# Fitting a Minibinder to a Bacterial TM2 Domain

The surface this binder covers is mostly helical and largely hydrophobic: valines, leucines, isoleucines and a tryptophan, with some charged and polar groups among them. It belongs to a bacterial TM2 domain-containing protein, and the sequence here may be just one domain of it.

Target: MTYKSKMTAGLLGIFLGALGVHNFYLGYTTKGMIQLLMTLLSCGTLGVVSEIWGLVEGIMILTGSINQDGKGLPLKE

Starting binder: MSPEEEDALIEFAARRAAELIVRFAERRGWSPEETLAFAEAIVQILLAQYDEEDVERFRRRLFRILRRLLRERRRAQQ

Here is the predicted structure of the unmutated complex.
């Protein structure tokens, strides 16, 4: 049984959030794909939205507001 | 995680978001009103997915910093 790390996911959201890497790490593949496509295909507007969205998700993971991976398993410290 | 650490993380996120928004708005030539409306639209996207209490902590800091940055930009251009 392997749990995903809060620290890893949170930092990925803060620094790589526009690309959705934290969501791919957690197994939220659809959300990660949306963030990636917003960044790669936008004329800039949706990329800014995606980065702020991922940044906030990273903070929420670290504070414990987001506490499950994409399979519903708890995150380890 | 201590309340001080949580507040620092929220402040960091809000500052980074405000700087991204202002830089983007400058490149597009947006008024302060248009810039604030863009920030509100981003907050609404977050509210559609997450608890209002969590999002409001971020929103309060974001708009405080954003209004300050917009005032500073206006002074610099005079």

Every structure and binding effect described here is predicted by computer, not measured.

The binder has 78 residues and meets the target with three helices. All substitutions are in the binder, and each design is built on and compared with the running best, initially the starting sequence. Substitutions carry forward only when their design becomes the running best.

## Across the helical face

Q: Binder Ile21 rests against target Ile52, while binder Arg28 has no steady partner. Is Ile21Ala with Arg28Phe harmful or helpful?

A: Very harmful, by prediction. The binder can no longer be placed reliably on the target. Alanine may leave a hydrophobic gap, but the two effects cannot be separated.

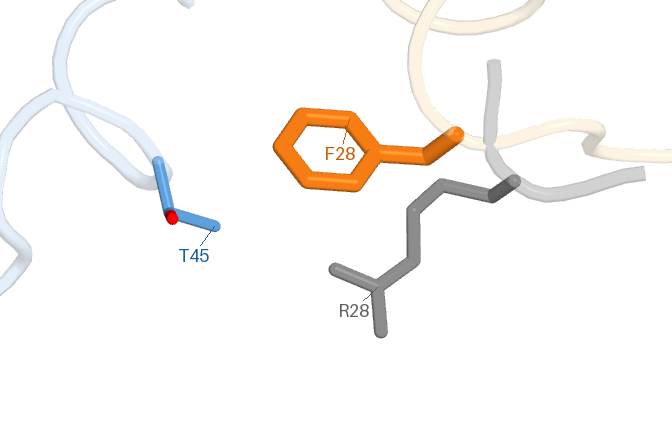
Arg28Phe near target Thr45, with the old side chain gray, the new one orange and target residues blue. Throughout, dashed lines are the polar contacts of just the one model drawn; the text follows the consensus of the predictions, so the two can differ.

Q: Binder Ala13 sits against target Leu55 and Ile59, and binder Gln49 against target Trp53. Should Ala13Tyr with Gln49Asn be avoided?

A: Yes, predicted binding drops sharply, and no dependable arrangement emerges. Tyrosine may be too large for alanine's space, though the shorter amide at 49 could contribute.

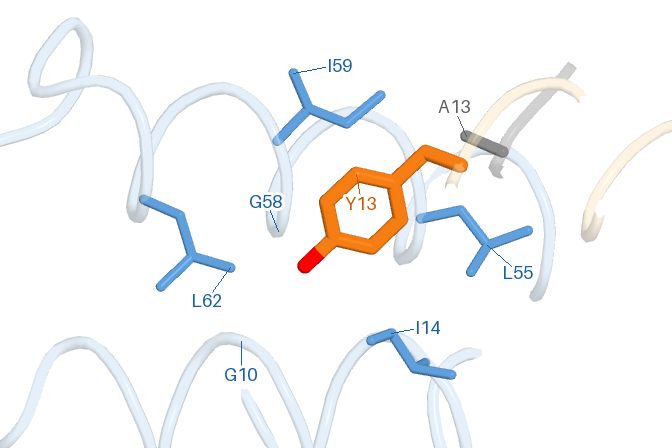
Ala13Tyr among target Ile14, Leu55, Ile59 and Leu62.

Q: Binder Met1 touches target Leu62 and Thr63. Binder Tyr50 hydrogen-bonds to target Lys31 and Glu57 and lies against Glu57, Met60 and Ile66. Is Met1Val with Tyr50Trp harmful or helpful to the complex?

A: Very harmful to the modelled complex, whose geometry becomes uncertain. Tryptophan is bulkier and lacks tyrosine's hydroxyl, a plausible cause, but Met1Val cannot be excluded.

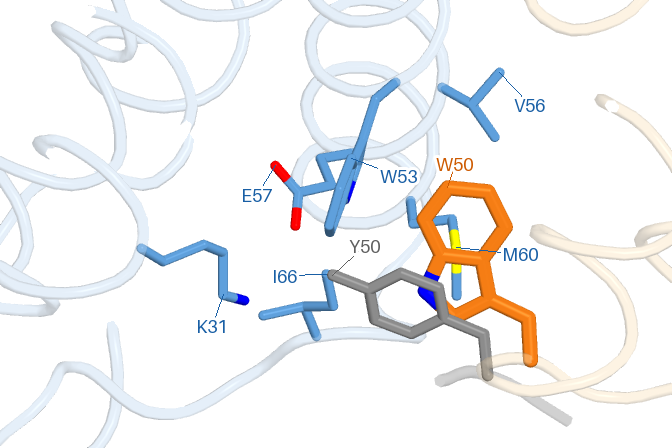
Tyr50Trp with target Lys31, Trp53, Glu57 and Met60.

## Around target Trp53 and Ile59

Q: Still in the starting design, binder Gln49 leans on target Trp53. Is it true that Gln49Ile would leave binding unaffected?

A: No, predicted binding rises, and this becomes the running best. Ile49 has no steady target contact, so its own contacts do not explain the gain. Elsewhere, binder Ile10, Phe12 and Leu20 pick up target Ile59, Phe15 and Val48 respectively, while binder Met1 loses target Thr63 and binder Tyr50 loses target Ile66. The binder may settle a little differently.

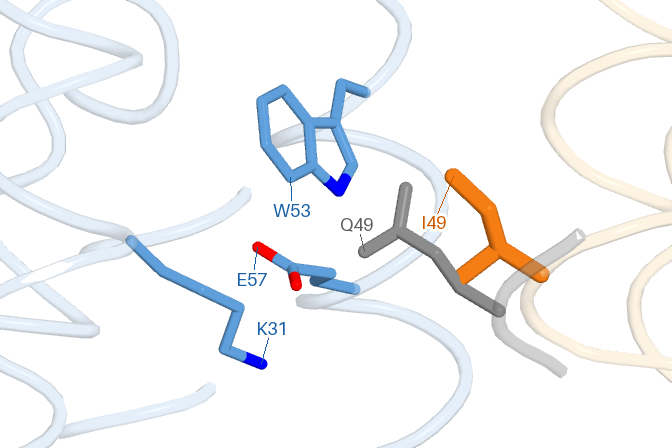
Gln49Ile beside target Lys31, Trp53 and Glu57.

Q: Binder Ile10, in the first helix, now touches target Ile59. Would Ile10Met be a step backward?

A: Yes, computed binding worsens. Methionine still reaches Ile59, but binder Leu20 loses target Val48 and binder Phe58 loses target Ile59. Perhaps the flexible chain supports the surrounding packing less well than branched isoleucine.

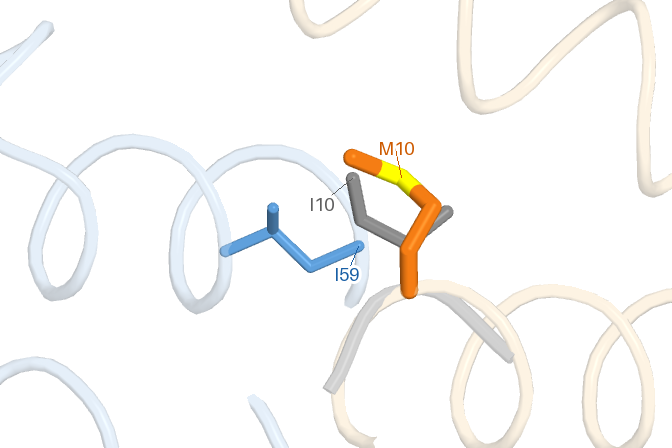
Ile10Met beside target Ile59.

Q: Binder Ile49, in the second helix, lacks a steady partner. Can you tell me whether Ile49Leu weakens or strengthens the grip?

A: It strengthens the predicted grip, giving a new running best. Leu49 lies against target Trp53. Leucine branches farther from the backbone, which probably suits the helix and helps it reach the indole ring.

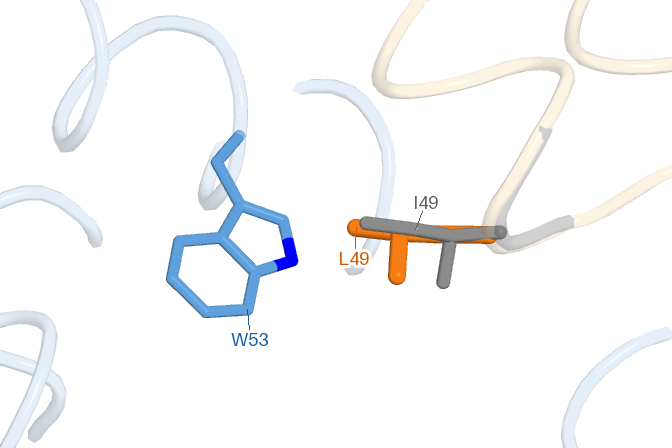
Ile49Leu beside target Trp53.

## Target Thr63 at the rim and Ile52 at the centre

Q: Binder Asp54, in the third helix, hydrogen-bonds to target Thr63 and Ser65 and rests against Thr63. Is Asp54Ile harmful or helpful?

A: Neither, apparently: predicted binding is about level, so the running best keeps aspartate. Ile54 touches target Ile59 and Thr63, while binder Ile10 loses Ile59. The new packing may roughly repay the lost hydrogen bonds.

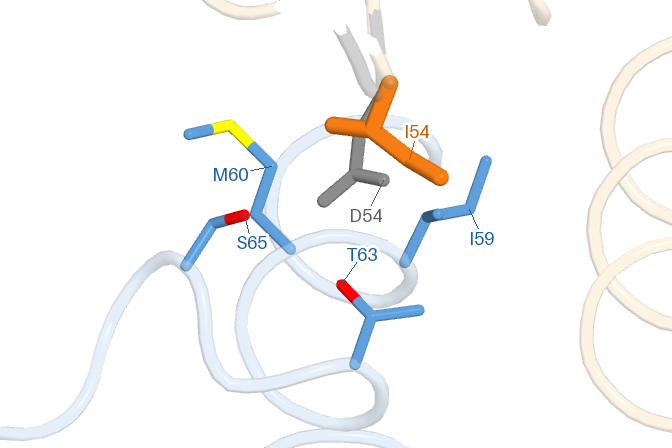
Asp54Ile with target Ile59, Met60, Thr63 and Ser65.

Q: Binder Ala17, in the first helix, sits against target Ile52. Should Ala17Tyr be avoided?

A: Yes, computed binding falls steeply, leaving no trustworthy placement. A space that suits a methyl group probably cannot take an aromatic ring without pushing the helices apart.

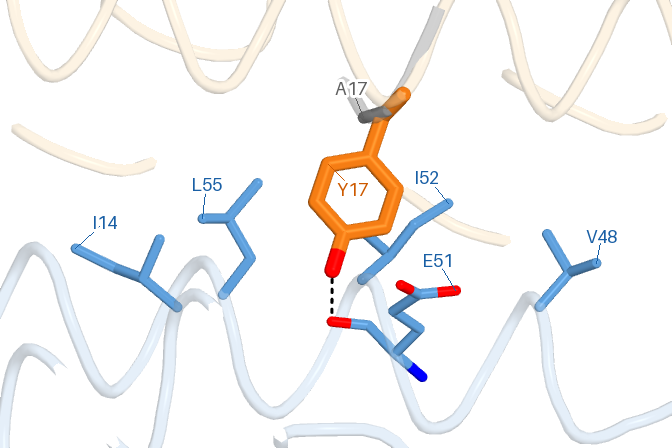
Ala17Tyr among target Val48, Glu51, Ile52 and Leu55.

Q: Binder Ile45, in the second helix, has no steady target contact, and binder Asp54 still bonds to target Thr63 and Ser65. Is Ile45Phe with Asp54Ile harmful or helpful to the complex?

A: Helpful, as modelled, and both enter the running best. Phe45 reaches target Val49 and Trp53, and Ile54 touches target Thr63. Binder Glu52 gains a hydrogen bond to target Ser65, while binder Ile10 and Phe12 lose contacts. Since Asp54Ile alone is neutral, the phenyl ring probably supplies the gain by spanning a gap, though the two may cooperate.

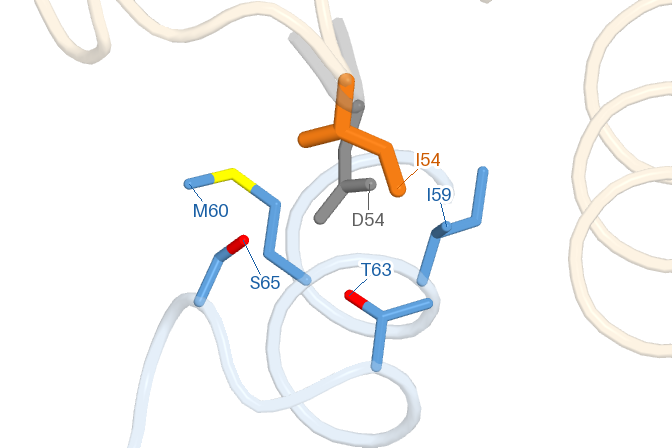
Asp54Ile near target Ile59, Met60, Thr63 and Ser65.

Q: Return to binder Ala17, against target Ile52. Is it true that Ala17Asn would leave binding unaffected?

A: No, predicted binding drops a long way. Asparagine still touches Ile52, binder Leu20 gains target Val48, and binder Tyr50 gains a hydrogen bond to target Trp53. Those contacts do not explain the loss. The likely cost is burying a larger, polar group against hydrocarbon.

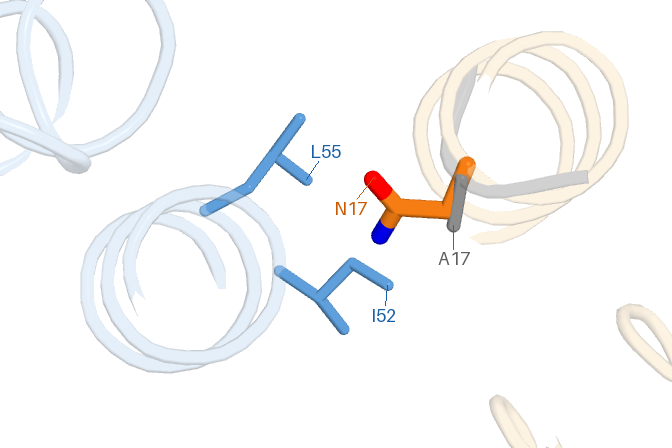
Ala17Asn with target Ile52 and Leu55.

## From target Thr45 along the face to Thr63

Q: Binder Phe24 covers target Gly44, Thr45 and Val48, while binder Val55 only grazes target Val56 and Met60. Would Phe24Leu with Val55Ile be a step backward?

A: No, a predicted step forward, and both join the running best. Leu24 keeps target Thr45 and Val48, and Ile55 settles against target Met60. Binder Phe38, Phe45 and Glu52 lose their links to target Val48, Val49 and Ser65 respectively. Longer reach at 55 or an easier fit at 24 could be responsible.

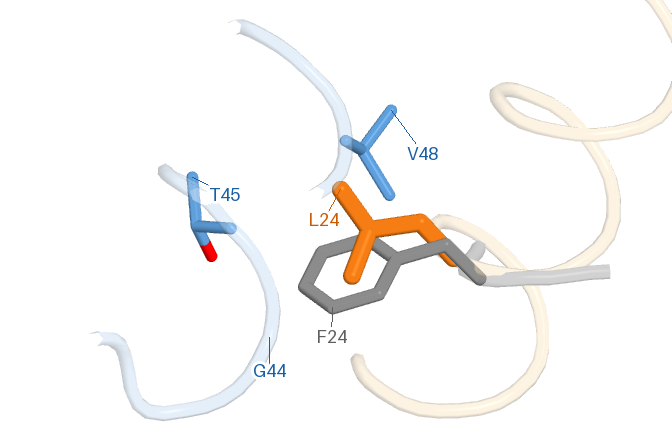
Phe24Leu with target Gly44, Thr45 and Val48.

Q: Binder Arg16 forms a salt bridge with target Glu51 and lies along target Leu55. Binder Arg28 now hydrogen-bonds to target Thr45 and the backbone of target Cys43. Can you tell me whether Arg16Ile with Arg28Phe weakens or strengthens the grip?

A: It greatly weakens the computed grip. Ile16 keeps Leu55 without the salt bridge, and Phe28 merely brushes Cys43 and Thr45. Binder Trp30 gains target Thr45 as binder Phe38 loses it. The vanished polar interactions probably matter, though we cannot say which arginine matters more.

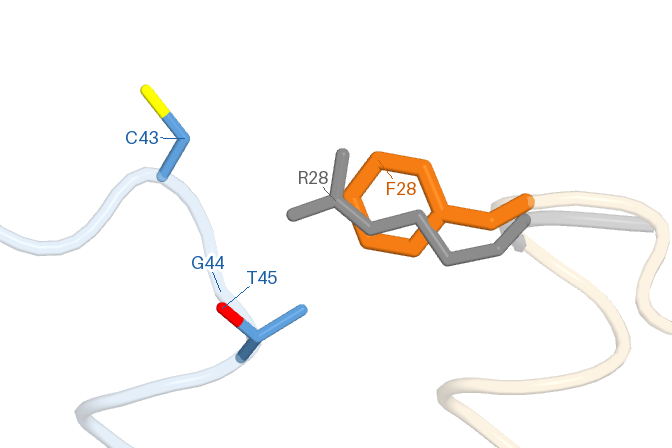
Arg28Phe near target Cys43, Gly44 and Thr45.

Q: Binder Ala13 nestles against target Leu55 and Ile59. Is Ala13Trp harmful or helpful?

A: Severely harmful, the prediction suggests. Tryptophan touches the same residues, while binder Tyr50 loses target Ile66 and binder Phe45 regains target Val49. Crowding is the likely reason, which would also fit the earlier design containing Ala13Tyr.

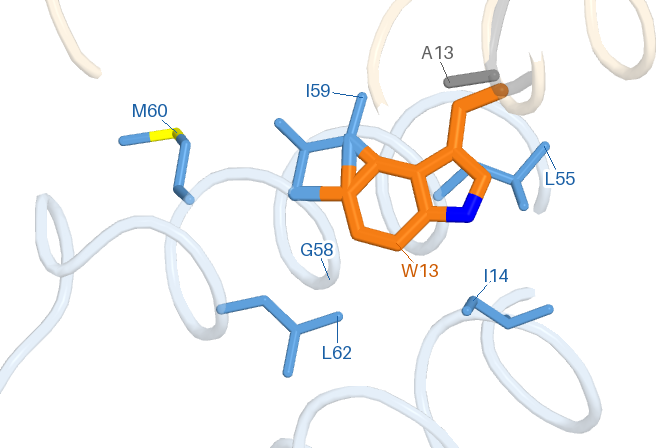
Ala13Trp among target Ile14, Leu55, Ile59 and Leu62.

Q: Binder Ile54 rests on target Thr63. Should Ile54Val be avoided?

A: Not necessarily; it is predicted to be neutral, and isoleucine stays. Valine only skims target Ile59, Met60, Thr63 and Ser65, suggesting that close packing here contributes little.

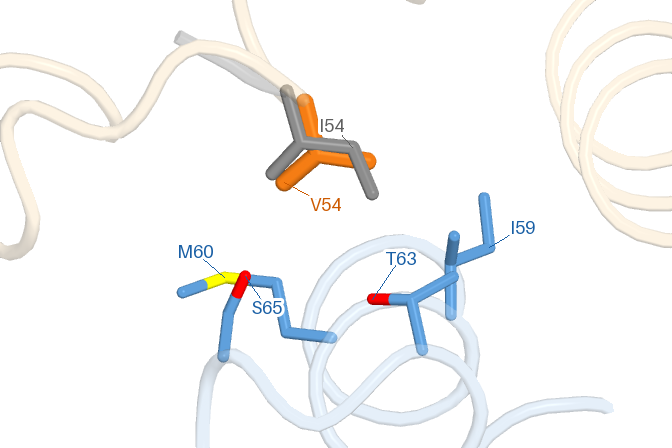
Ile54Val with target Ile59, Met60, Thr63 and Ser65.

Q: Binder Glu6 touches target Thr63, and binder Ala17 touches target Ile52. Is Glu6Tyr with Ala17Trp harmful or helpful to the complex?

A: Very harmful in the computation, which finds no convincing bound arrangement. The other results at 17 make tryptophan the natural suspect, but Glu6Tyr is not tested alone.

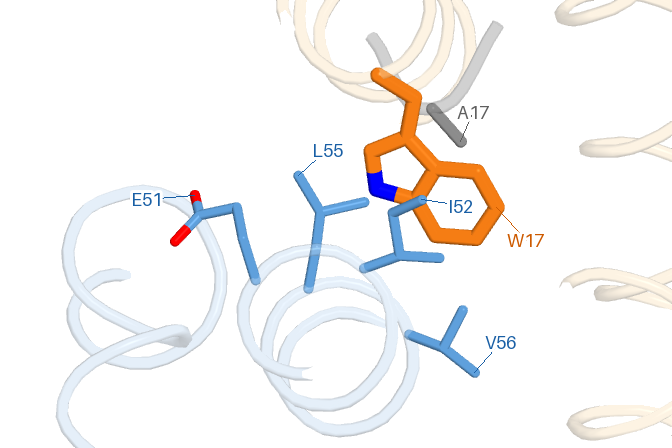
Ala17Trp among target Glu51, Ile52, Leu55 and Val56.

Q: Binder Ile21 also presses on target Ile52. Is it true that Ile21Val would leave binding unaffected?

A: Yes, predicted binding is essentially unaffected, and the running best stands. Valine hardly reaches Ile52, but binder Phe38, Ile54 and Ile55 gain target Val48, Ile59 and Val56 respectively, which may compensate.

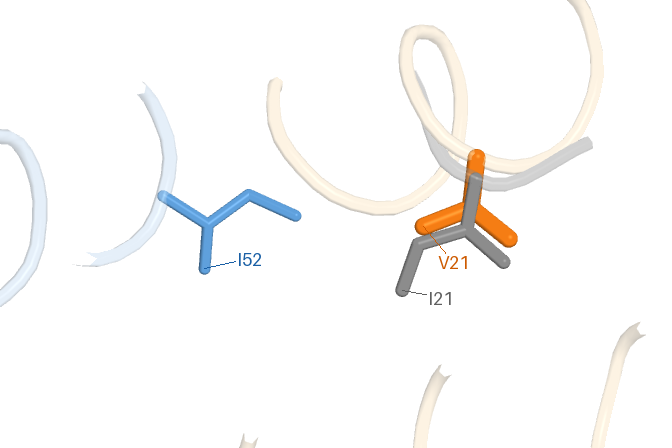
Ile21Val beside target Ile52.

Q: Binder Leu24 contacts target Thr45 and Val48, and binder Ile54 contacts target Thr63. Would Leu24Phe with Ile54Asp, restoring both starting residues, be a step backward?

A: Yes, modelled binding worsens. Phe24 regains target Gly44 and Asp54 bonds again to target Thr63 and Ser65, but binder Arg28 loses its hydrogen bond to target Thr45. The neutral single changes at 54 point tentatively to 24, where the ring might disturb that arginine.

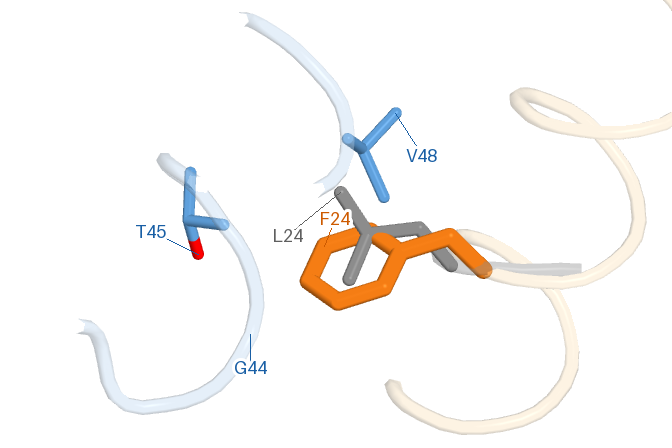
Leu24Phe with target Gly44, Thr45 and Val48.

## Beneath the binder's second helix

Q: Binder Tyr50 hydrogen-bonds to target Lys31 and Glu57 and lies against Glu57, Met60 and Ile66. Can you tell me whether Tyr50Ala weakens or strengthens the grip?

A: It weakens the predicted grip. Alanine loses the hydrogen bonds and scarcely reaches Met60. Binder Phe45 and Ile54 gain target Val49 and Met60 respectively, apparently too little to replace the ring and its hydroxyl.

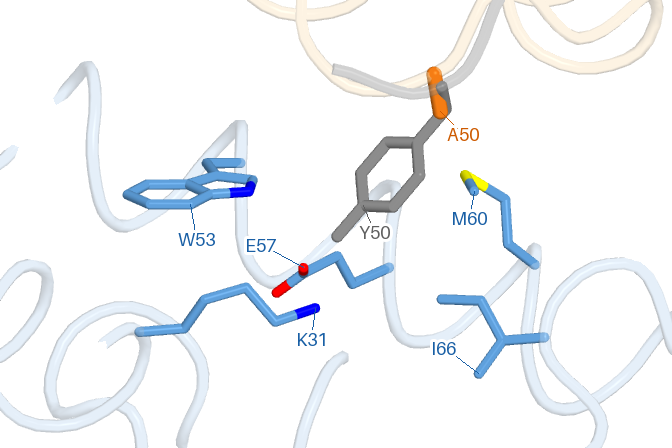
Tyr50Ala with target Lys31, Glu57, Met60 and Ile66.

Q: Binder Ile42 lies against target Val49 and Ile52. Is Ile42Val harmful or helpful?

A: Neither, going by the prediction, so isoleucine stays. Valine gives up target Val49 but keeps Ile52, which seems to be enough.

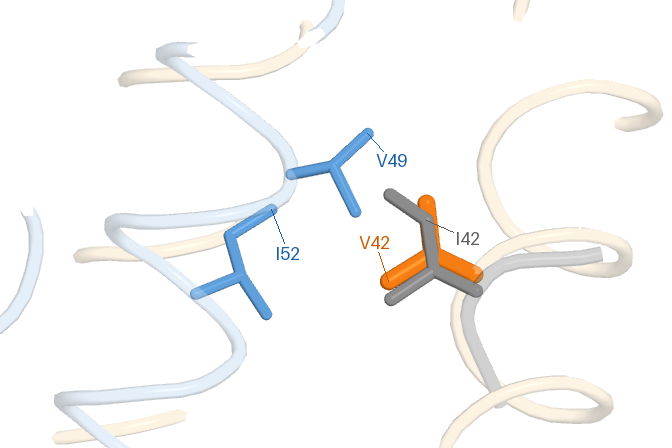
Ile42Val with target Val49 and Ile52.

## The whole interface

The best design overall carries Phe24Leu, Ile45Phe, Gln49Leu, Asp54Ile and Val55Ile. It is predicted to bind far better than the start, and its interface is modelled with confidence.

Final binder: MSPEEEDALIEFAARRAAELIVRLAERRGWSPEETLAFAEAIVQFLLALYDEEIIERFRRRLFRILRRLLRERRRAQQ

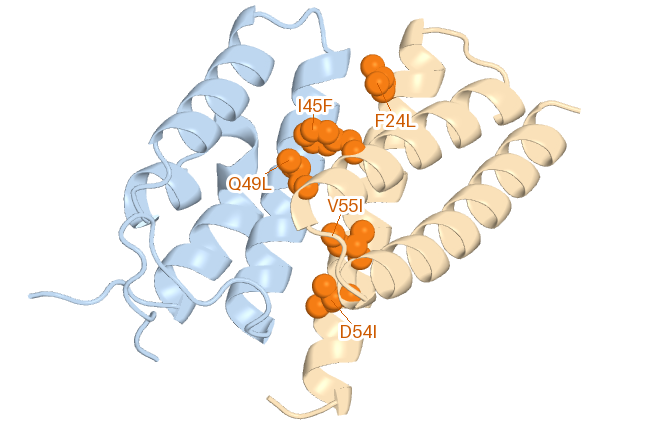
The final complex, with the target pale blue, the binder pale orange and side chains that differ from the start as orange spheres.

So what does this target want? The predictions favor alanine at binder positions 13 and 17, facing target Leu55, Ile59 and Ile52. Every design with an aromatic ring at either position fares far worse, as does asparagine at 17.

Around that close approach, they favor hydrophobic side chains. Binder Phe45 and Leu49 join Leu46 on target Trp53, and binder Leu24 and Ile55, favored as a pair, meet target Val48 and Met60 respectively. Binder positions 21, 42 and 54 are more forgiving, each accepting valine in place of isoleucine when changed alone.

The predictions also favor keeping partners for the target's polar groups: binder Tyr50 for target Lys31 and Glu57 and, on joint evidence, binder Arg16 for target Glu51 and binder Arg28 for target Cys43 and Thr45. They argue against trimming that tyrosine to alanine, making both arginines hydrophobic, or adding bulk where the helices already meet closely.